Tuning a minibinder against a Schistosoma protein

The target is an adenosine deaminase domain-containing protein from Schistosoma, possibly a single domain of it.

Target sequence: MNSFYYNLPKIELHAHLSGSISSAFLKRESITNRDVQNINSSFDFETWNGDMNRCFDAFRTIHKLIETPEILERATTSVIEEFHQENVILLELRTTLRPIPTHRSYLNAVIKGMQNAPSTDLKVLMKRYSL

Starting minibinder: SVDEQMDEYFKGMTVPELAELLDDLLSLLGRFIRKFLSRKPVEEVENSPAFHSAVRIKQDARPKPDSDDPEEIKKAIKQVHHAAQDMAAALR

The predicted pose of the binder on its target:
Amino acid sequence: MNSFYYNLPKIELHAHLSGSISSAFLKRESITNRDVQNINSSFDFETWNGDMNRCFDAFRTIHKLIETPEILERATTSVIEEFHQENVILLELRTTLRPIPTHRSYLNAVIKGMQNAPSTDLKVLMKRYSL
Amino acid sequence: SVDEQMDEYFKGMTVPELAELLDDLLSLLGRFIRKFLSRKPVEEVENSPAFHSAVRIKQDARPKPDSDDPEEIKKAIKQVHHAAQDMAAALR
Repeated sequence: MNSFYYNLPKIELHAHLSGSISSAFLKRESITNRDVQNINSSFDFETWNGDMNRCFDAFRTIHKLIETPEILERATTSVIEEFHQENVILLELRTTLRPIPTHRSYLNAVIKGMQNAPSTDLKVLMKRYSL
Repeated sequence: SVDEQMDEYFKGMTVPELAELLDDLLSLLGRFIRKFLSRKPVEEVENSPAFHSAVRIKQDARPKPDSDDPEEIKKAIKQVHHAAQDMAAALR
């Protein structure tokens, strides 16, 4: 946390919502320890072994674990808060809409999550939707 | 090989599914780049071929999730995955 680059204001373009969800968030949502451990080992640089099947399947697992608008709202807030903590001052956040139970409820949850996040040092741009 | 395993994994995936996978993988590479920046002294960052290659690959792949060509997206996935492997090794 003491490196020169950590403290610089940063711009993050092309962050995907599901690809940015942290294991810390998943733990707070009381997701089972087995699923969190599998996701951690698939995304942690310490244990990254290049196994693409595990990595790609971990992304699919995250998509399934974000199963309600309420969880999605909290996930969106958590992602933005974590970027803010890294001194990201402009964030382009992308997402693929999923029906939970509709694409509209998905979008509304993301918007609510953005509204709950800190906004004074961070601008968030929503760029992508799946039809 | 890893690339051949990826081709098998891609079978039956639609363009939107490939694009989402690339978007997710770009986010992971970005995370590794940011961790490298936060952990390493300025001199090590400036002299790291893995870091400079990862930044370039991420920049080049940035528009590719919006492509209509599945082969272009698959190629980008392979490149980004290789860059993530190199960044993880450099972080260790």

All structures here are computed, and each outcome reflects a prediction about the interface rather than a measured affinity.

Trial 1. With the starting design as the baseline, what does M13Y do in the loop after the binder's first helix?

Result: The variant ranks lower, and the baseline stays. Met13 only grazes the target's Arg60, and tyrosine merely grazes its Phe56 instead. Meanwhile, binder Tyr9 loses its packing against Arg60, and binder Glu20 loses its contact with target His16 and its hydrogen bond to target Thr96. The ring seems to disturb its neighbors while adding little itself.

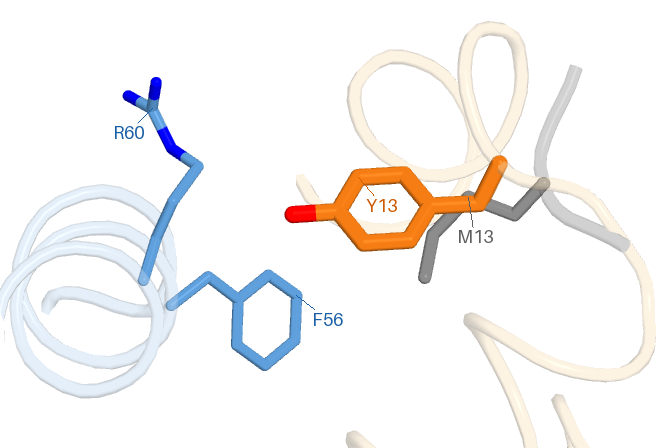
M13Y near target Phe56 and Arg60, with the old side chain in gray, the new one in orange and target residues in blue. These views use one predicted model apiece and draw its polar contacts as dashes; the text follows the consensus of the predictions, so the two can differ.

Trial 2. What happens when L37I/L91I swaps leucine for its isomer in the binder's second and fifth helices?

Result: Predicted affinity falls, so both leucines stay. The isoleucines keep the same packing partners, target Tyr5 for position 37 and target Phe45 for position 91. However, the backbone of binder residues 37 and 38 no longer hydrogen-bonds to target Ser3, and binder Asp66 loses its salt bridge to target Arg94. Isoleucine branches closer to the backbone and may suit these helices less well, though either mutation could be responsible.

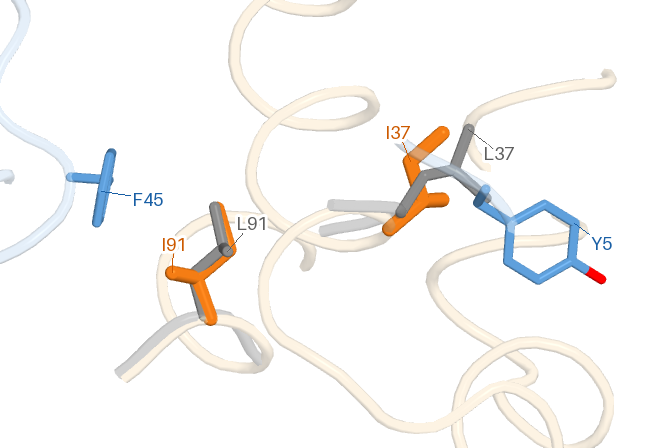
L37I/L91I with target Tyr5 and Phe45.

Trial 3. How does S27N, a larger polar residue midway along the second helix, compare?

Result: It is predicted to impair binding and is dropped. Ser27 hydrogen-bonds to the backbone of target His16 and rests against target Gly19. Asparagine keeps both interactions, reaches the target's Ala15 and adds a hydrogen bond to its Ser20. Farther away, binder Tyr9 loses its hold on target Asp57 and Arg60. Extra bulk this close to the target's backbone may push the binder slightly out of place.

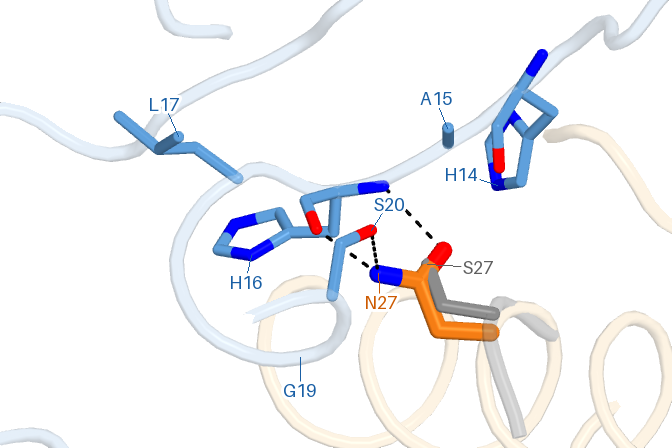
S27N beside target Ala15, His16, Gly19 and Ser20.

Trial 4. What follows from K58S, which removes a positive charge from the fourth helix?

Result: The mutation is predicted to destabilize the complex, and Lys58 is retained. Lysine forms a salt bridge with target Glu12, whereas the short, neutral serine only brushes target His14. Binder Arg62 also ends up near the like-charged target Arg94, and binder Asp23 loses a hydrogen bond to His14. The missing salt bridge is the simplest explanation.

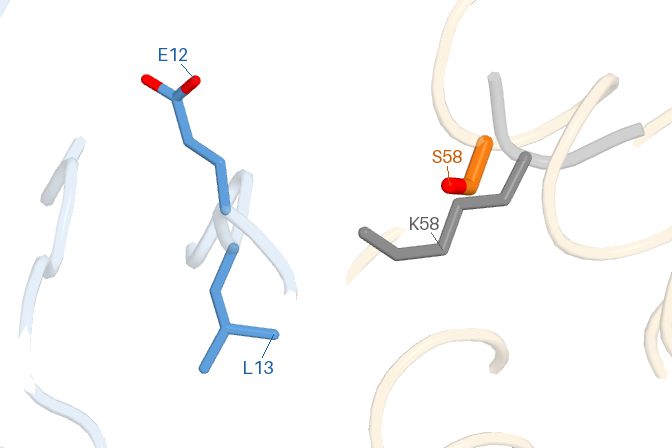
K58S with target Glu12 and Leu13.

Trial 5. How does the second helix respond to S27H/L28G?

Result: The variant ranks far lower and is discarded. In the baseline, Ser27 sits against the target's His16 and Gly19, while Leu28 nestles among its Phe43, Trp48 and Phe59. The variant cannot be placed reliably on the target, so its contacts are unknown. Histidine may crowd a tight site, and glycine removes a hydrophobic side chain while making the helix more flexible. This trial cannot separate those effects.

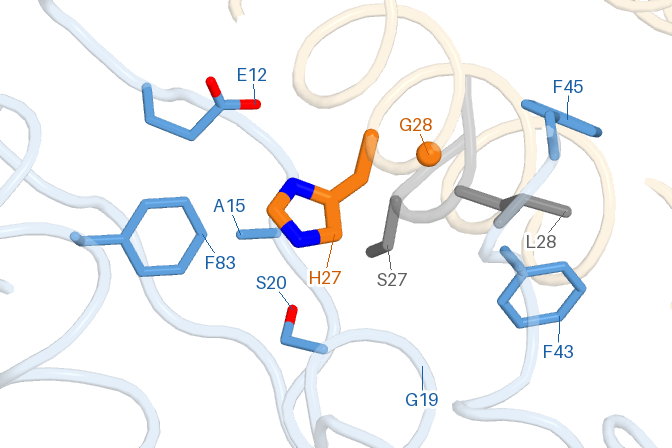
S27H/L28G with target residues including Gly19, Ser20, Phe43 and Phe45.

Trial 6. What comes of Q5K/D66N, in the first helix and the loop after the fourth?

Result: Predicted affinity is lower, leaving the baseline unchanged. Gln5 lies against target Met52, and Asp66 forms a salt bridge with target Arg94. Neither replacement keeps a consistent contact. Lysine brings a charge toward a hydrophobic partner, and asparagine lacks the charge that pairs with arginine, so either could contribute.

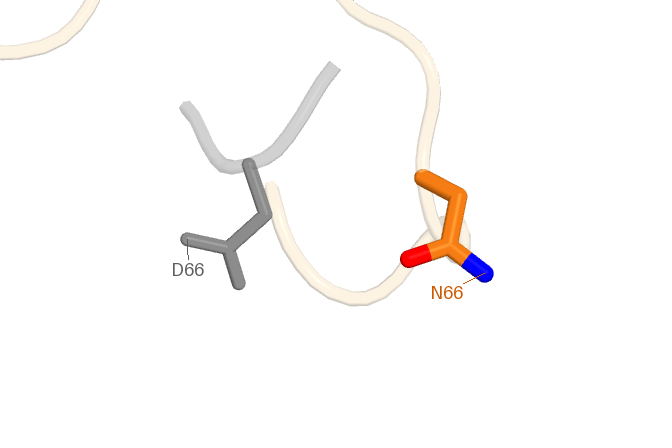
D66N, with the old binder laid onto the new pose and no target residue close enough to draw.

Trial 7. What is the effect of Q5M/E20F, which puts hydrophobic residues in the first and second helices?

Result: The pair is predicted to impair binding and is not kept. Met5 does not maintain glutamine's contact with target Met52. Phe20 lies against the target's Thr96, Arg98 and Leu131, but cannot reproduce glutamate's hydrogen bond to Thr96 or salt bridge to Arg98. The binder shifts, and its Asp24 pairs with Arg98 instead. That rearrangement suggests Arg98 favors an acidic partner, although Q5M may share in the decline.

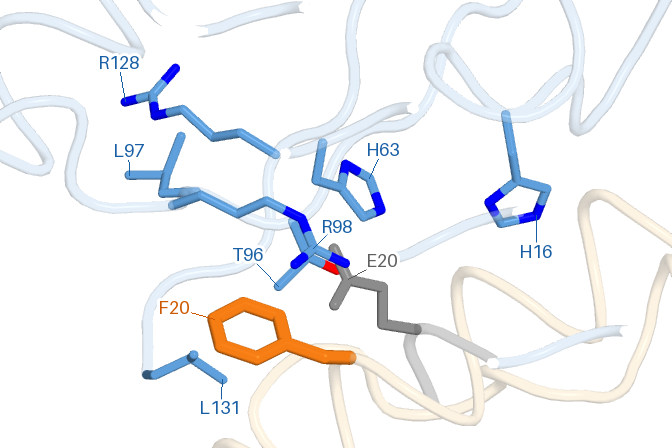
E20F among target His16, His63, Thr96, Arg98 and Leu131.

Trial 8. What does F32Y, adding a hydroxyl to a ring in the second helix, do?

Result: Predicted affinity rises, and F32Y enters the baseline. Phe32 sits among the target's Phe43, Phe45 and Trp48. Tyrosine stays against Trp48 and hydrogen-bonds to the backbone of Phe45. Binder Met6, Leu25 and Leu28 gain contacts with target Phe56, Phe59 and Phe45, respectively, though binder Glu20 slips away from target His16 and Thr96. Tyrosine plausibly suits this aromatic loop because it offers both a ring and a partner for the backbone.

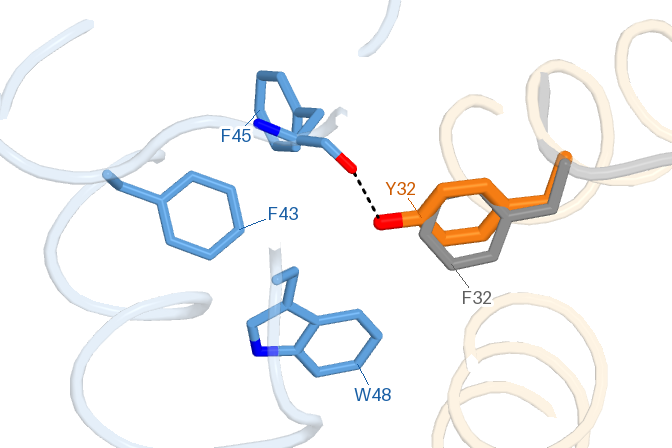
F32Y with target Phe43, Phe45 and Trp48.

Trial 9. What happens when E4D shortens an acidic side chain in the first helix?

Result: The ranking is essentially unchanged, and Glu4 stays. Neither residue makes a lasting contact with the target, and the charge is preserved, so the interface probably has little to respond to.

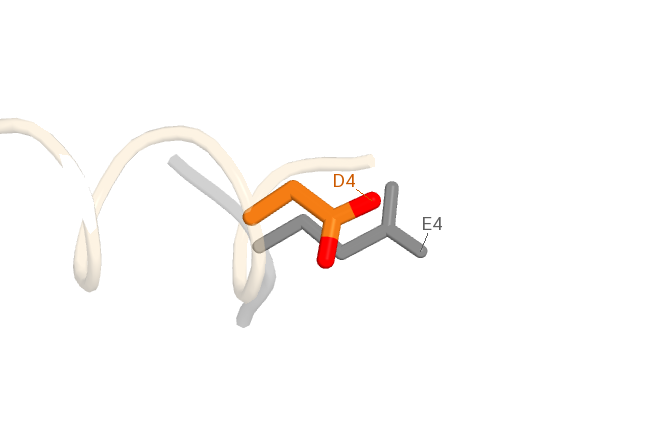
E4D, with no target residue close enough to draw.

Trial 10. How does D24E/H81F, in the second and fifth helices, fare?

Result: The pair is predicted to stabilize the complex, and both mutations join F32Y in the baseline. Like Asp24, Glu24 hydrogen-bonds to the target's Ser18 and His63 and lies against its Gly19 and Phe59. It gives up a hydrogen bond to the Gly19 backbone but reaches target His16. Phe81 keeps histidine's contacts with the target's Trp48, Met52 and Phe56 and adds Cys55. Binder Glu20 also regains its packing against target His16 and Thr96. A longer acid may fit the polar site better, and a nonpolar ring the hydrophobic one, but the gain belongs to the pair.

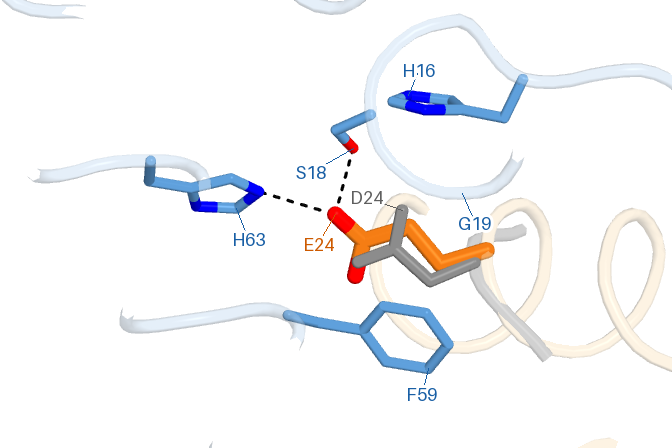
D24E with target His16, Ser18, Gly19, Phe59 and His63.

Trial 11. What difference does S27T make, with its added methyl group in the second helix?

Result: Predicted affinity holds about level, so serine remains. Threonine preserves the hydrogen bond to the target's His16 backbone and the contact with its Gly19, and also touches its Ala15 and Ser20. Binder Glu24, however, loses contact with Gly19. Set beside S27N, this suggests the site accepts a small hydroxyl-bearing residue more readily than a longer side chain.

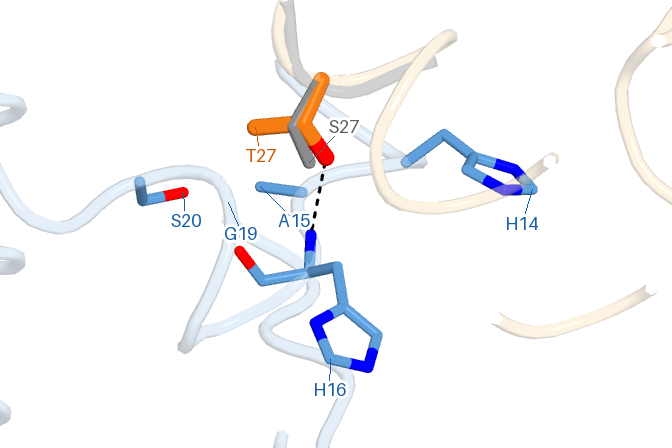
S27T beside target Ala15, His16, Gly19 and Ser20.

Trial 12. What about Y9F, which takes the hydroxyl off a ring in the first helix?

Result: The variant ranks about the same and is not adopted. Tyr9 lies against the target's Met52, Phe56 and Arg60 and hydrogen-bonds to Arg60. Phenylalanine loses that bond and the Met52 contact but stays against Phe56 and Arg60. The ring appears to matter more than its hydroxyl here, perhaps because water can readily replace an exposed hydrogen bond.

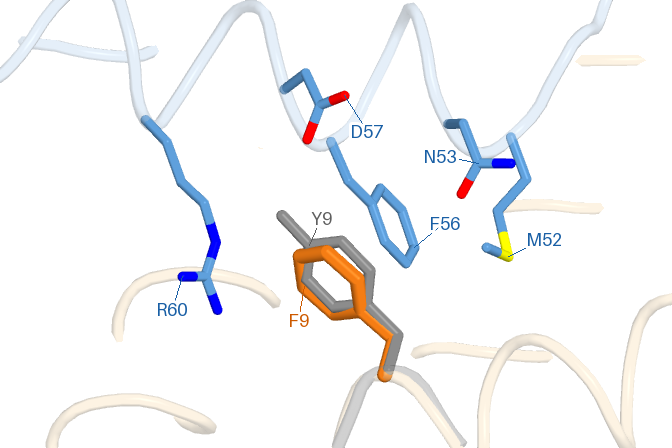
Y9F with target Met52, Phe56 and Arg60.

Trial 13. How does M6K, placing a charge in the first helix, affect the design?

Result: Predicted affinity falls, and Met6 stays. Methionine covers the target's Met52 and Phe56, whereas lysine finds no stable partner. Binder Gln5 also leaves Met52, and binder Tyr9 leaves target Arg60. Although the two side chains are similar in length, lysine's charged tip probably favors water over this hydrophobic surface.

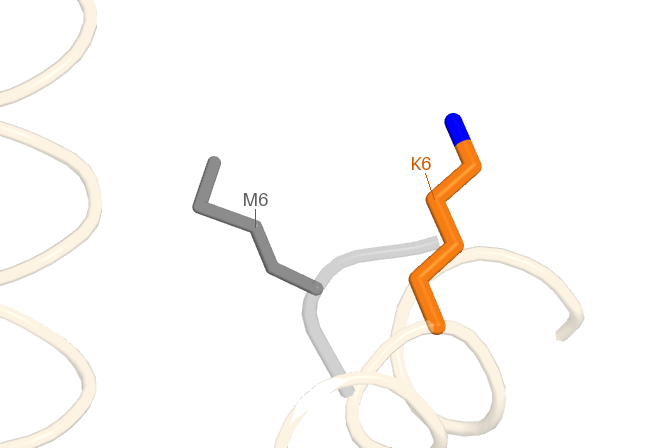
M6K, with the old binder laid onto the new pose and no target residue close enough to draw.

Trial 14. What does E20R/F81Y do, reversing a charge in the second helix and adding a hydroxyl in the fifth?

Result: Predicted affinity is much lower, and neither mutation is kept. Glu20 touches the target's His16 and Thr96 and pairs with its Arg98. Arginine loses these interactions and only skims target His63 and Leu131. Tyr81 loses target Cys55, but keeps the other packing partners of Phe81 and hydrogen-bonds to the backbone of target Gly50 and Met52. Repulsion from Arg98 is a plausible cause, consistent with trial 7, but neither trial changes position 20 alone.

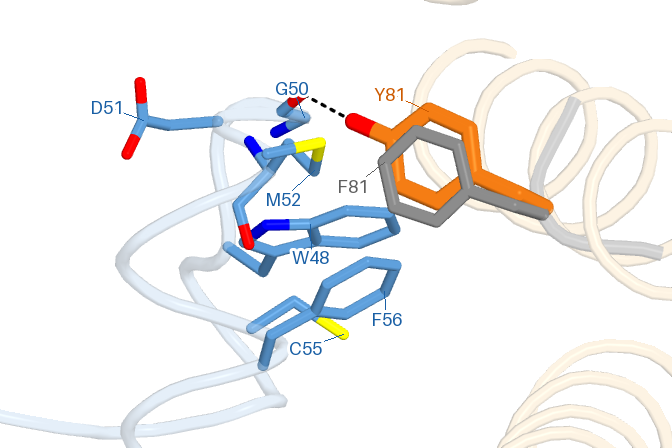
F81Y with target Trp48, Gly50, Met52, Cys55 and Phe56.

Trial 15. How does S27H behave on its own in the second helix?

Result: It ranks far lower, so Ser27 stays. Histidine trades serine's hydrogen bond to the target's His16 backbone for bonds to its Gly19 backbone and Ser20, and reaches its Phe83. Binder Glu24 loses target Gly19, and binder Tyr9 loses target Arg60. The series suggests a size limit, with threonine tolerated, asparagine costly and histidine much more so. Histidine could therefore explain much of trial 5, although that had a different baseline.

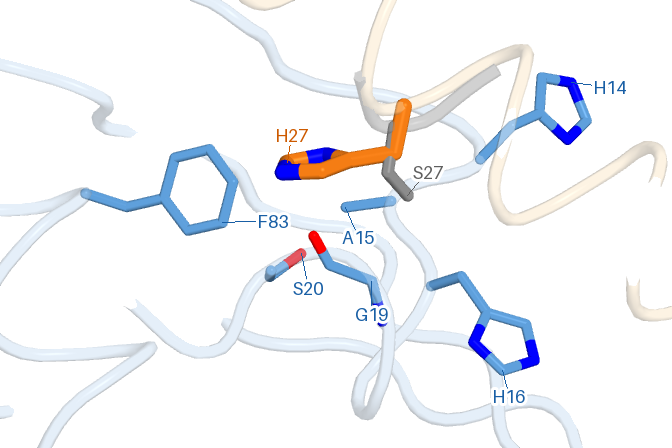
S27H with target His16, Gly19, Ser20 and Phe83.

Trial 16. What happens when F10G/L37F removes a ring from the first helix and adds one to the second?

Result: The variant is predicted to destabilize the complex and is set aside. Phe10 has only a glancing contact with target Phe56, and glycine has none. Phe37 rests against target Tyr5, as leucine does. Elsewhere, binder Tyr9, Leu21 and Arg31 lose contacts with target Met52, Phe59 and Ser20, respectively. The mutated residues' own contacts explain little, though glycine may loosen the first helix.

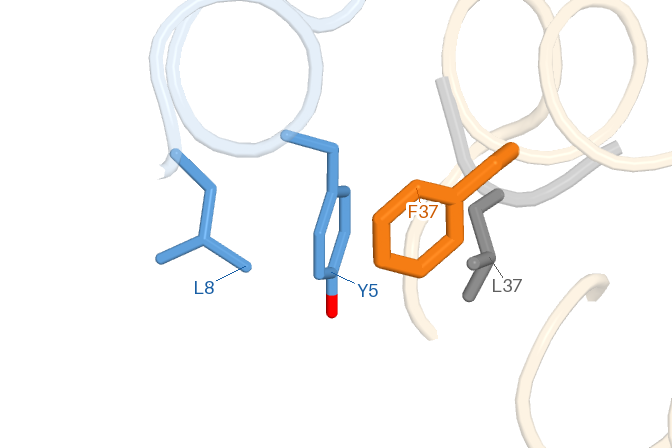
L37F with target Tyr5 and Leu8.

Trial 17. What is the effect of A84V, a larger hydrophobic residue in the fifth helix?

Result: Predicted affinity hardly moves, and Ala84 is retained. Both residues touch target Trp48. Binder Tyr32 switches its hydrogen bond from the backbone of target Phe45 to that of Phe43, while binder Arg39 replaces Leu28 against Phe45. The extra bulk seems to rearrange contacts without a net benefit.

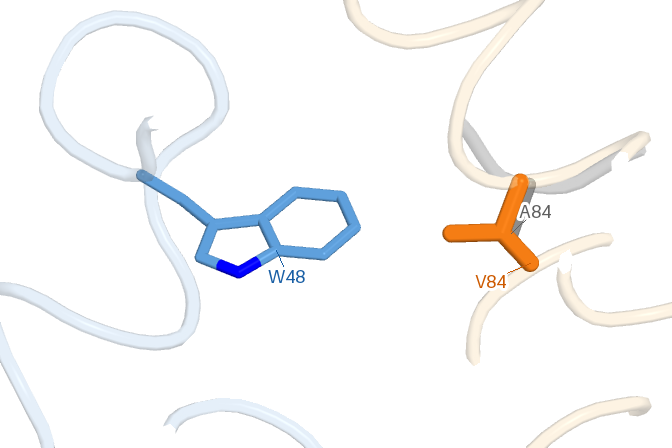
A84V with target Trp48.

The best design overall is the baseline from trial 10, carrying D24E/F32Y/H81F. It ranks far higher than the starting design, and its interface is predicted with confidence.

Final minibinder: SVDEQMDEYFKGMTVPELAELLDELLSLLGRYIRKFLSRKPVEEVENSPAFHSAVRIKQDARPKPDSDDPEEIKKAIKQVFHAAQDMAAALR

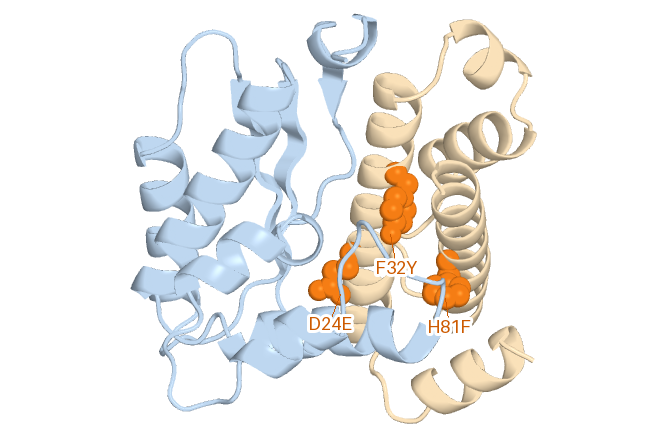
The whole final complex, with the target in pale blue, the binder in pale orange and the side chains that differ from the start as orange spheres.

The predictions favor a binder that covers the target's Phe45, Trp48, Met52, Phe56 and Phe59 with hydrophobic side chains. On the binder, that means methionine at 6, an aromatic ring at 9, leucines at 21, 25 and 28, and phenylalanine at 81, the last favored together with Glu24. At 32 they favor tyrosine, which can also hydrogen-bond to the target's backbone.

Along the polar part of the interface, they favor complementary partners. Binder Glu20 and Asp23 face target Arg98 and Arg94, Glu24 bonds to target Ser18 and His63, and Lys58 pairs with target Glu12. Binder Arg34 also pairs with target Glu12 and Glu86, although it is never varied. Position 27 is best kept small, as serine or threonine.

The predictions disfavor bulk at 27, lysine at 6, tyrosine at 13 and loss of the positive charge at 58. On the weaker evidence of paired mutations, they also disfavor replacing Gln5, Glu20 or Leu37, and putting glycine into the interface helices.